A PDZ domain poses a mixed chemical problem for a binder. The exposed edge of a beta strand offers backbone hydrogen bonds that demand precise geometry, while the neighbouring helix presents greasy side chains alongside polar and charged ones. Covering such a surface means displacing water without leaving polar groups unpaired.

The target here was a PDZ domain-containing protein from Halomonadaceae, and the binder was a nanobody. Every structure and every effect on binding was computed, not measured.

Target sequence: MQLGVYTTPHESGVEIHAILEGSVAEQAGLEAGDIILEAAGESLARPADLTGLVRQQRPGTLLPLFIRRDGDEREVLARFPPRST

Starting nanobody: EVQLVESGGGLVQPGGSLRLSCAASGFTLSDYNTAWFRQAPGKEREFVAESDTGGDTIYGASVVGRFTMSRDDSKNTVYLQMNSLRAEDTAVYYCAAFEHDGVTNTIAYWGQGTLVTVSS

Backbone model:
Amino acid sequence: MQLGVYTTPHESGVEIHAILEGSVAEQAGLEAGDIILEAAGESLARPADLTGLVRQQRPGTLLPLFIRRDGDEREVLARFPPRST
Amino acid sequence: EVQLVESGGGLVQPGGSLRLSCAASGFTLSDYNTAWFRQAPGKEREFVAESDTGGDTIYGASVVGRFTMSRDDSKNTVYLQMNSLRAEDTAVYYCAAFEHDGVTNTIAYWGQGTLVTVSS
Repeated sequence: MQLGVYTTPHESGVEIHAILEGSVAEQAGLEAGDIILEAAGESLARPADLTGLVRQQRPGTLLPLFIRRDGDEREVLARFPPRST
Repeated sequence: EVQLVESGGGLVQPGGSLRLSCAASGFTLSDYNTAWFRQAPGKEREFVAESDTGGDTIYGASVVGRFTMSRDDSKNTVYLQMNSLRAEDTAVYYCAAFEHDGVTNTIAYWGQGTLVTVSS
């Protein structure tokens, strides 16, 4: 289950530096520069935290992401397709 | 000391070619996936190309067919061969070493960037 993001740790969560075209992240509306603050209601400190939460998802489910973009906070939904491989 | 250093950037005319190099010091580059990104002035960083540890490559749509990644493990270096350059390829090009854990790509090392200017 690929999200399609290139990330580093950020003091508030996980910073996105780039997004792969056609990815789950792009379809969810994530952009380079976004800071992912929470996933599934859980605060993130490291990219590995995000990985752990995504691995708990079944294919075809939605993962809520709480993000900061340009100082504004919003929620996006990442959809992992049922046939992800 | 651990670092990635890009080189090979410069000024080139449209239609020309350049080869960028990304040399690692202090760690074994072949243990990592590698990627090139670029950032044009006033724009967001863009994915250019990626090579996994097995040598499989993926290219961004804007560069596929024109750019080729390769690696020379004996030199701890990866390359980006850029052909048929266009003005839109003007950017600072960054190399990164990253780990893919099946879900996300976590960048372990970045380079400082090398400037490519395509100008007629």

Residues are numbered sequentially along each chain, not by an antibody scheme. Each candidate was made from, and compared with, the best design so far, called the parent sequence.

## Candidate 1: positions 100 and 102

His100Arg and Gly102Ile, both in the binder's CDR3 loop, gave a predicted loss. His100 had rested against the target's Gln2 and hydrogen-bonded to it, whereas arginine only grazed it. Ile102 made a backbone bond to Gln2 and touched target Arg55, but the backbone of binder Asp101 traded its bond with Arg55 for one with Gln2. The new contacts apparently did not repay those lost.

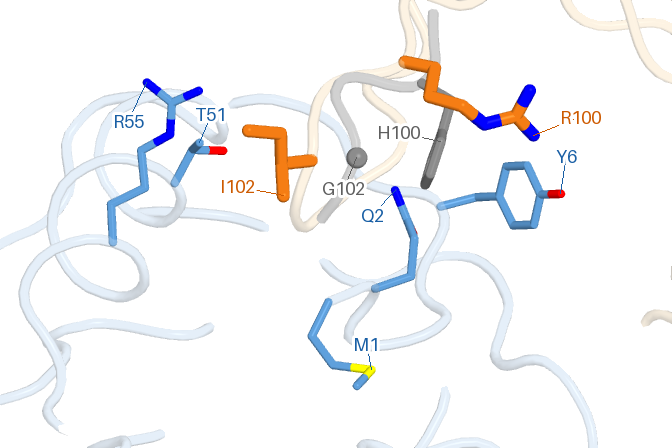
Gly102Ile and His100Arg, with old side chains in gray, new ones in orange, and target residues including Gln2 and Arg55 in blue. Each close-up shows one of several predicted models, with close polar atoms joined by dashes; the text goes by what most predictions agree on, which may be fewer bonds.

## Candidate 2: positions 50, 101 and 107

With Glu50Asn, Asp101Ser and Ile107Ala, the modelled interface deteriorated sharply. In the parent sequence, Glu50 of CDR2 hydrogen-bonded to target Tyr6, and Asp101 to Thr51 on the target helix. Ile107 lay against the target's Tyr6, Thr8 and His17. Shorter side chains may have fallen short of these partners, but the candidate could not be placed reliably, so its contacts were unknown.

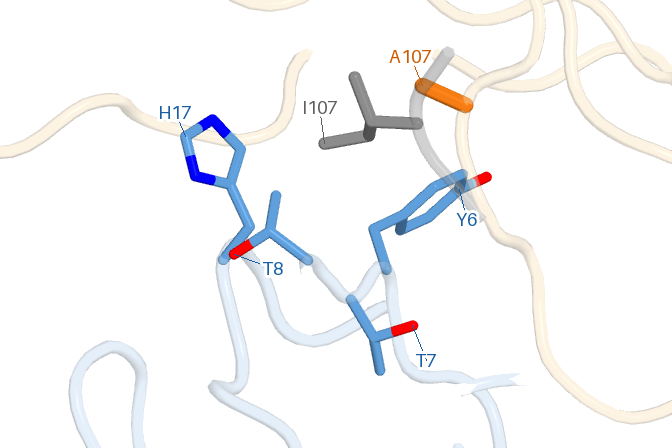
Ile107Ala beside target Tyr6, Thr7, Thr8 and His17.

## Candidate 3: positions 50 and 107

Glu50Ile with Ile107Met brought a large predicted loss, leaving no trustworthy binding geometry. Isoleucine could not supply Glu50's hydrogen bond to target Tyr6, and flexible methionine may have suited the target strand less well than branched Ile107. Either swap could have been responsible.

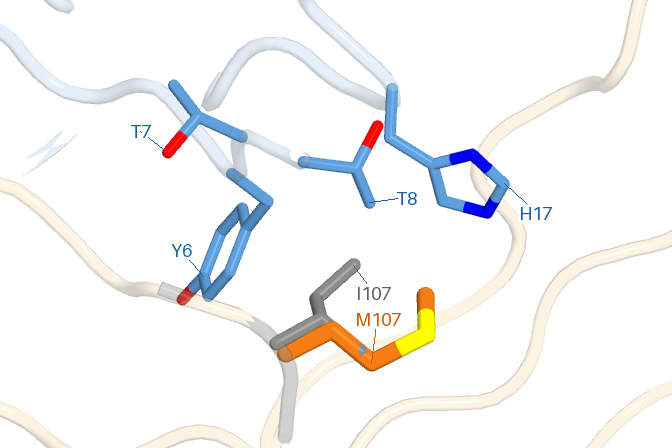
Ile107Met with the target's Tyr6, Thr7, Thr8 and His17.

## Candidate 4: positions 102, 104 and 106

Gly102Arg, Thr104Trp and Thr106Ser left the prediction essentially level, so the parent sequence stayed. Where glycine had made little contact, Arg102 stretched across target Pro47, Leu50, Thr51 and Val54. Trp104 reached the target's Leu3, Val5, Thr7, Val14 and Leu44, while Ser106 remained peripheral. However, hydrogen bonds from binder Thr104 and Asp101 to target Thr51 vanished, as did His100's hold on target Gln2. Added packing and lost polar contacts may have cancelled out.

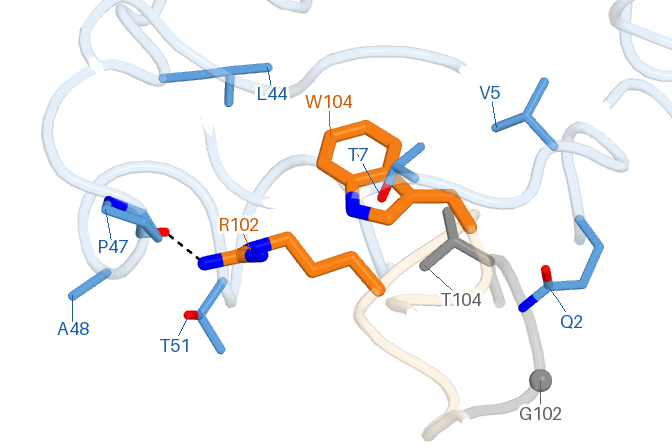
Thr104Trp and Gly102Arg among target residues including Val5, Leu44, Pro47 and Thr51.

## Candidate 5: positions 101 and 105

Asp101Gln and Asn105Ile produced a steep predicted loss, with the binder's placement uncertain. Asn105 had paired its backbone with target Val5 and Thr7, and its side chain also hydrogen-bonded to the Val5 backbone. Isoleucine has no amide for that job, and the longer Gln101 may have disturbed the bond to target Thr51.

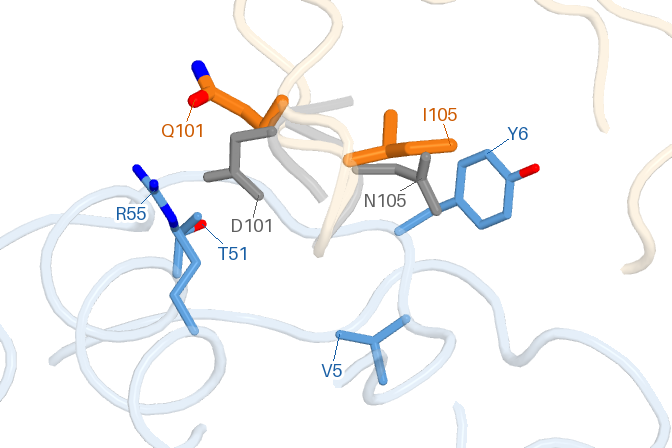
Asn105Ile and Asp101Gln near target Val5, Tyr6, Thr51 and Arg55.

## Candidate 6: positions 102, 103 and 107

After Gly102Ala, Val103Ile and Ile107Met, the modelled interface deteriorated greatly, and no dependable complex emerged. Val103 had paired its backbone with target Leu3 while fitting against the helix at Thr51 and Val54, where extra bulk might not fit. Ile107Met had now appeared twice in large losses, though never alone.

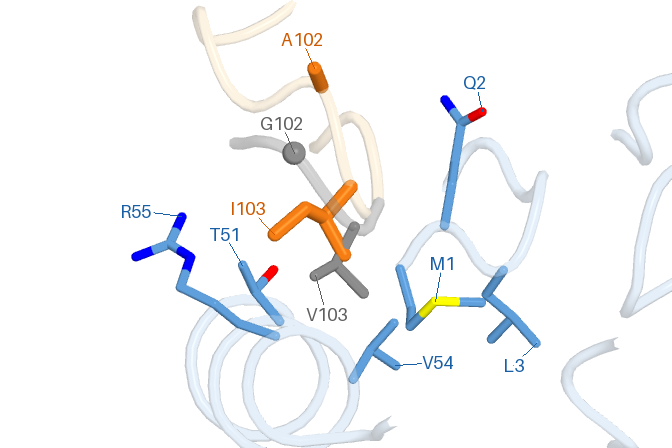
Val103Ile and Gly102Ala with target residues including Leu3, Thr51 and Val54.

## Candidate 7: positions 100 and 106

His100Phe and Thr106Ile delivered a predicted gain. Phe100 still leaned on target Gln2, although histidine's hydrogen bond was gone. Thr106 had only skimmed the target's Thr7 and Pro47, whereas isoleucine settled against Pro47. A hydrocarbon side chain is a natural partner for proline's nonpolar ring, which may explain part of the benefit. Both swaps entered the parent sequence.

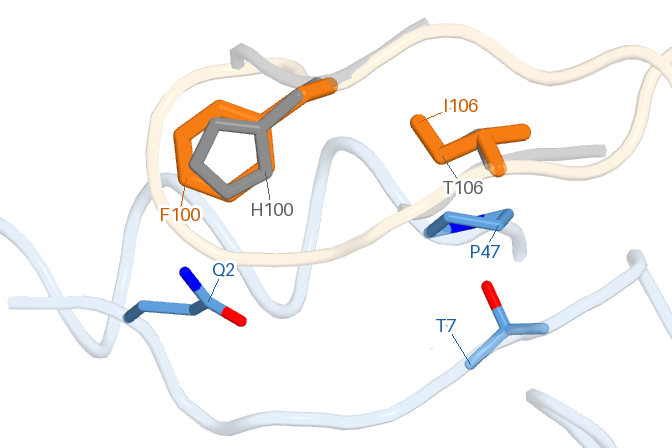
Thr106Ile and His100Phe beside target Gln2, Thr7 and Pro47.

## Candidate 8: positions 100, 103 and 106

Phe100His, Val103Leu and Ile106Tyr led to a large predicted loss and no credible docked arrangement. Histidine had been compatible with the starting interface, so suspicion fell more on the other swaps. Leucine changed the shape facing target Thr51 and Val54, and tyrosine put a bulky ring where isoleucine had met target Pro47. Both also removed beta branching, which generally favors an extended backbone.

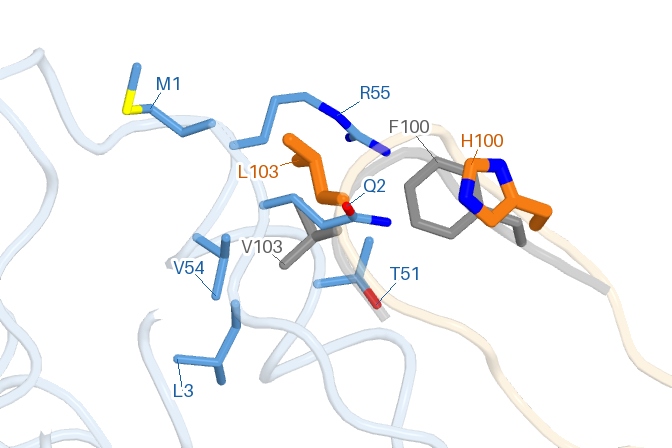
Val103Leu and Phe100His near target residues including Gln2, Thr51 and Val54.

## Candidate 9: positions 104 and 108

With Thr104Ile and Ala108Arg, the modelled interface improved, and both were carried forward. Ile104 kept threonine's contacts with target Leu3, Val5 and Leu50 and added Pro47, while binder Val103 gained contact with target Arg55. Replacing a hydroxyl with hydrocarbon plausibly suited this greasy pocket. Position 108 made no lasting contact before or after, so its contribution was unclear.

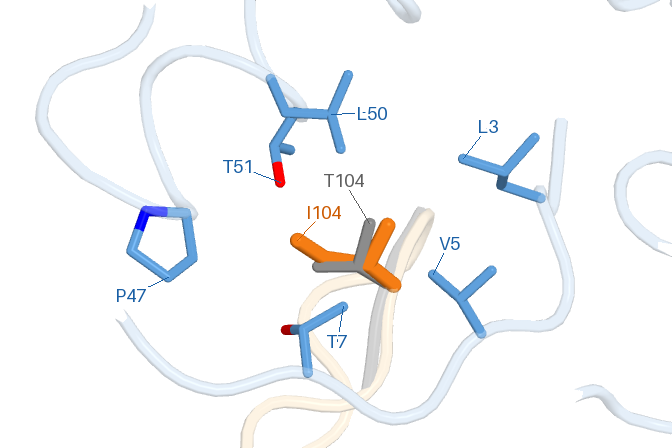
Thr104Ile among target residues including Leu3, Val5, Pro47 and Leu50.

## Candidate 10: positions 50, 98 and 104

Glu50Ile, Phe98Trp and Ile104Val caused a heavy predicted loss. Ile50 touched target Tyr6 but could not hydrogen-bond to it, while Trp98 met that ring as phenylalanine had. The smaller Val104 retained only target Leu50 from its pocket. In the binder framework, Arg45 lost its bond to target His17, and Phe37 shifted from Tyr6 to His17. An underfilled pocket and missing hydrogen bonds could both have mattered.

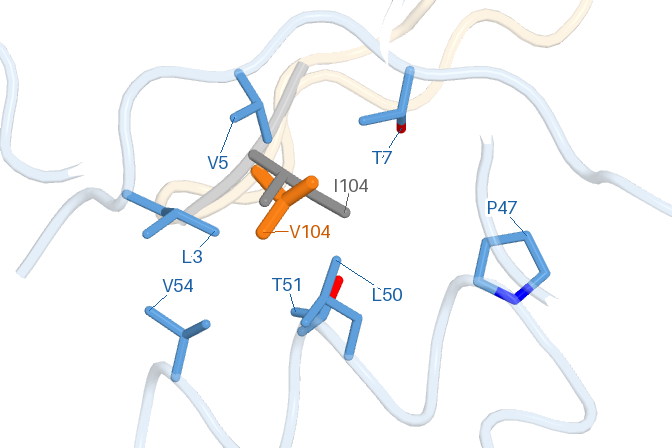
Ile104Val with target residues including Leu3, Val5, Pro47 and Leu50.

## Candidate 11: positions 100 and 102

Phe100Gly and Gly102Ser made the modelled interface deteriorate markedly. Ser102 gained a hydrogen bond to target Arg55, which glycine had only brushed, but binder Val103 lost its contact with that arginine. Removing the Phe100 ring also ended its packing against target Gln2. Moving the flexible glycine along the loop may have altered its preferred shape too.

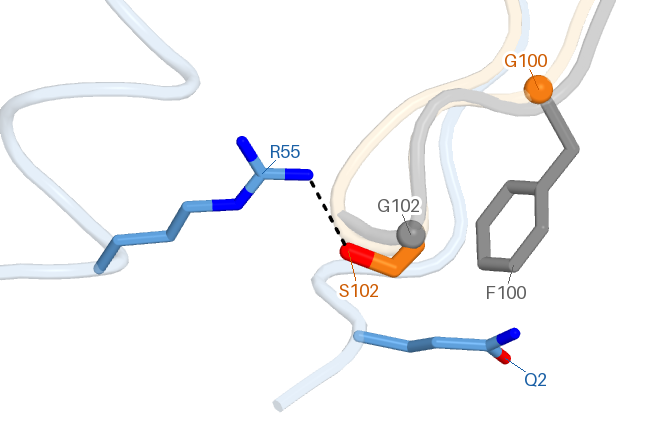
Gly102Ser and Phe100Gly beside target Gln2 and Arg55.

## Candidate 12: positions 34 and 99

Thr34Val in CDR1 and Glu99Leu in CDR3 made no appreciable predicted difference and were not kept. Neither position engaged the target consistently in either form. A backbone hydrogen bond from binder Ala61 to target Glu21 disappeared without evident net cost.

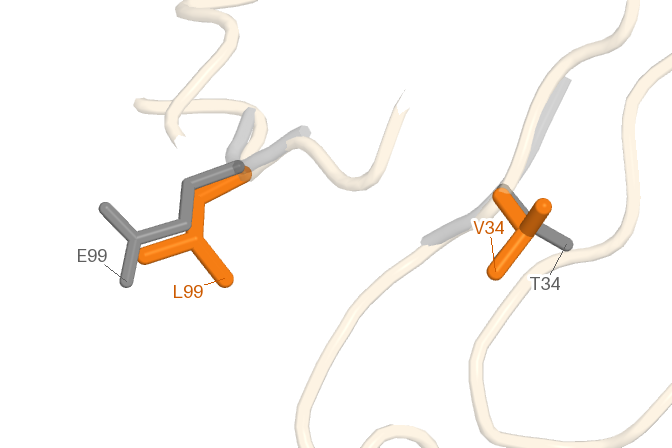
Thr34Val and Glu99Leu, with no target residue near enough to draw.

## Candidate 13: positions 28 and 57

Under Thr28Ser in CDR1 and Thr57Leu in CDR2, the modelled interface held steady. Old and new residues alike lacked persistent target contacts, consistent with the flat result. The parent sequence was retained.

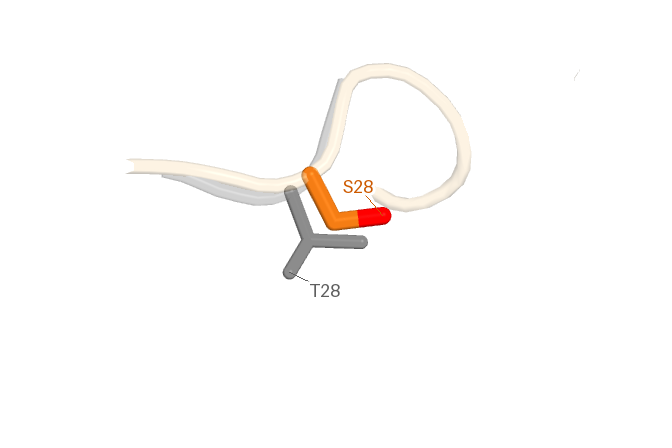
Thr28Ser, with no target residue within drawing range.

## Candidate 14: positions 56, 57 and 58

The CDR2 swaps Asp56Arg, Thr57Leu and Ile58Leu yielded a predicted gain, and all joined the parent sequence. None of the old residues had a stable target contact, and among the new ones only Leu58 came near, just brushing target Leu20. The contacts did not explain this result.

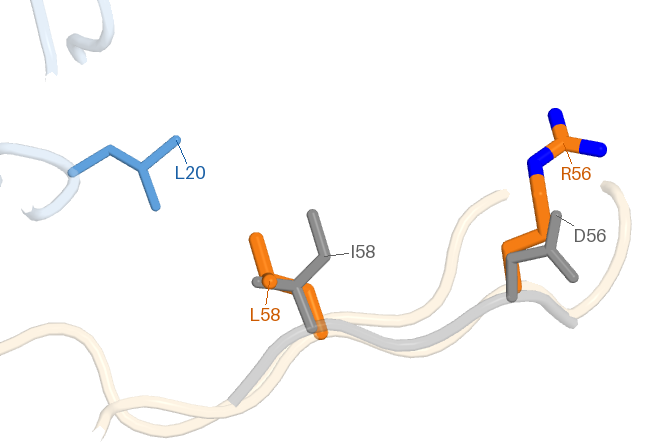
Ile58Leu and Asp56Arg with target Leu20.

## Candidate 15: positions 100 and 101

Phe100Tyr with Asp101Arg resulted in a large predicted loss. Tyrosine hardly reached target Gln2, against which phenylalanine had rested. Arg101 preserved the backbone bond to target Arg55 but lost aspartate's hydrogen bond and packing with target Thr51. Placing a positive charge near Arg55 may have added a penalty.

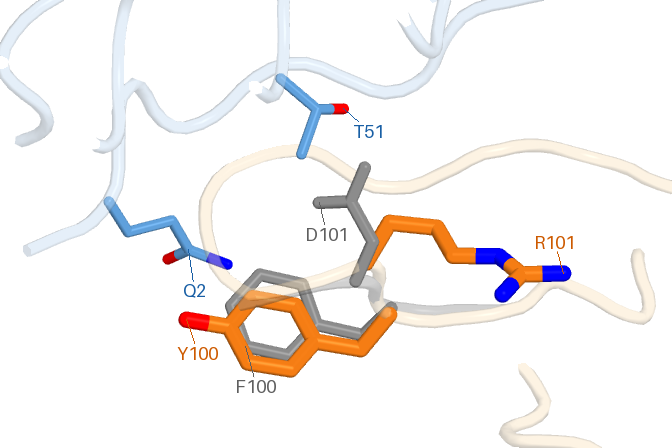
Asp101Arg and Phe100Tyr near target Gln2 and Thr51.

## Candidate 16: positions 101 and 106

With Asp101His and Ile106Val, the modelled interface deteriorated. His101 held target Thr51 only through its backbone, giving up aspartate's side-chain bond and the link to target Arg55. Val106 still touched target Pro47, but binder Ile107 lost contact with target Thr8. A looser grip on the helix was one plausible cause.

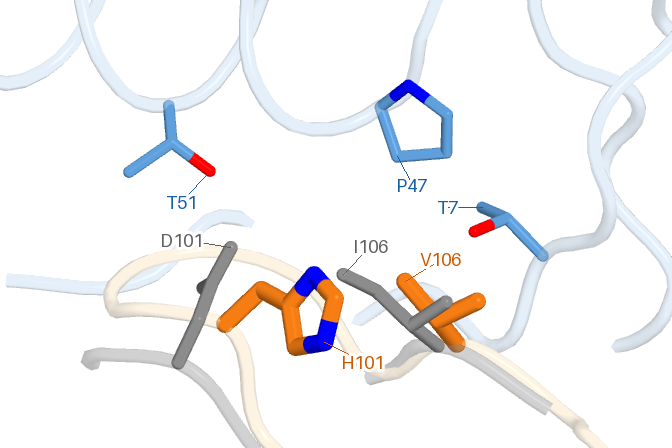
Asp101His and Ile106Val beside target Thr7, Pro47 and Thr51.

## Candidate 17: positions 98 and 106

Phe98Leu and Ile106Pro incurred a severe predicted loss. Leu98 kept contact with target Tyr6, but Pro106 gave up the packing on target Pro47. The strand pairing also rearranged: binder Asn105 lost backbone bonds to target Val5 and Thr7, while Ile104 began bonding to Thr7. Binder Phe100 came away from target Gln2. Proline, which restricts the backbone and lacks an amide hydrogen, probably distorted this stretch.

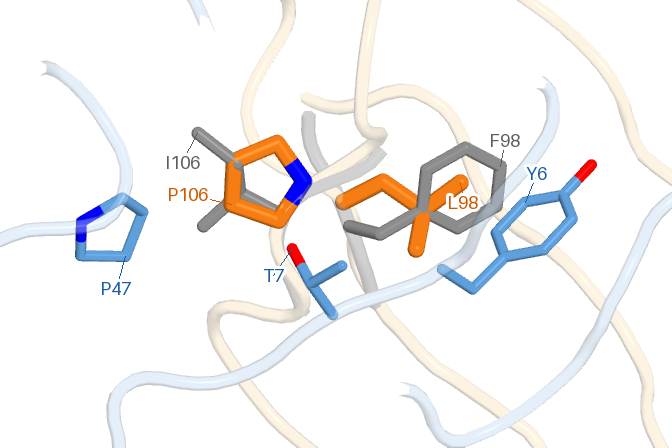
Ile106Pro and Phe98Leu with target Tyr6, Thr7 and Pro47.

## The resulting design

Candidate 14 was the best overall, a large predicted gain over the start with a confidently modelled interface. It carried Asp56Arg, Thr57Leu, Ile58Leu, His100Phe, Thr104Ile, Thr106Ile and Ala108Arg.

Final nanobody: EVQLVESGGGLVQPGGSLRLSCAASGFTLSDYNTAWFRQAPGKEREFVAESDTGGRLLYGASVVGRFTMSRDDSKNTVYLQMNSLRAEDTAVYYCAAFEFDGVINIIRYWGQGTLVTVSS

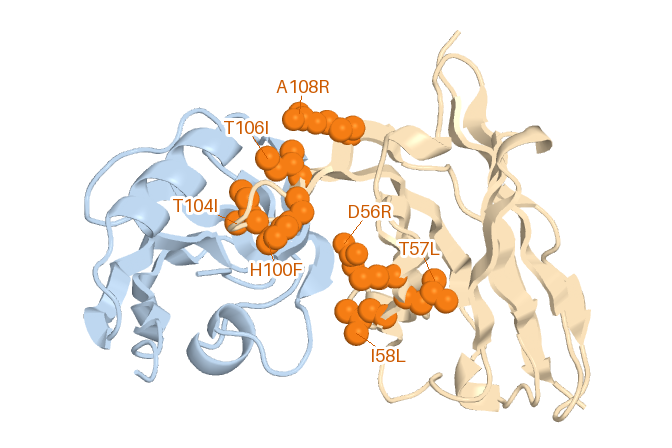
The whole final complex, with the target in pale blue, the binder in pale orange, and side chains that differ from the start as orange spheres.

## What this target wants

The predictions favored a CDR3 that ran along the target strand, with binder Val103, Asn105 and Ile107 pairing backbone to backbone with target Leu3, Val5 and Thr7. Between them, branched hydrophobic side chains fared best: Ile104 in the pocket between strand and helix, and Ile106 against target Pro47. Phenylalanine at binder position 100 was favored over target Gln2.

Around that core, the best models kept binder Asp101 hydrogen-bonded to target Thr51, and binder Glu50 to target Tyr6. The binder's aromatic Phe37, Phe47 and Phe98 surrounded that tyrosine, while its Arg45 and Trp110 held target His17.

Because swaps always came in groups, these individual preferences remain inferences. Still, every candidate that replaced binder Glu50, Asp101, Val103, Asn105 or Ile107 showed a predicted loss. The predictions favored preserving those residues and avoiding proline in the paired strand, a shortened side chain at 104, and extra packing bought at the expense of the hydrogen bonds to the target helix.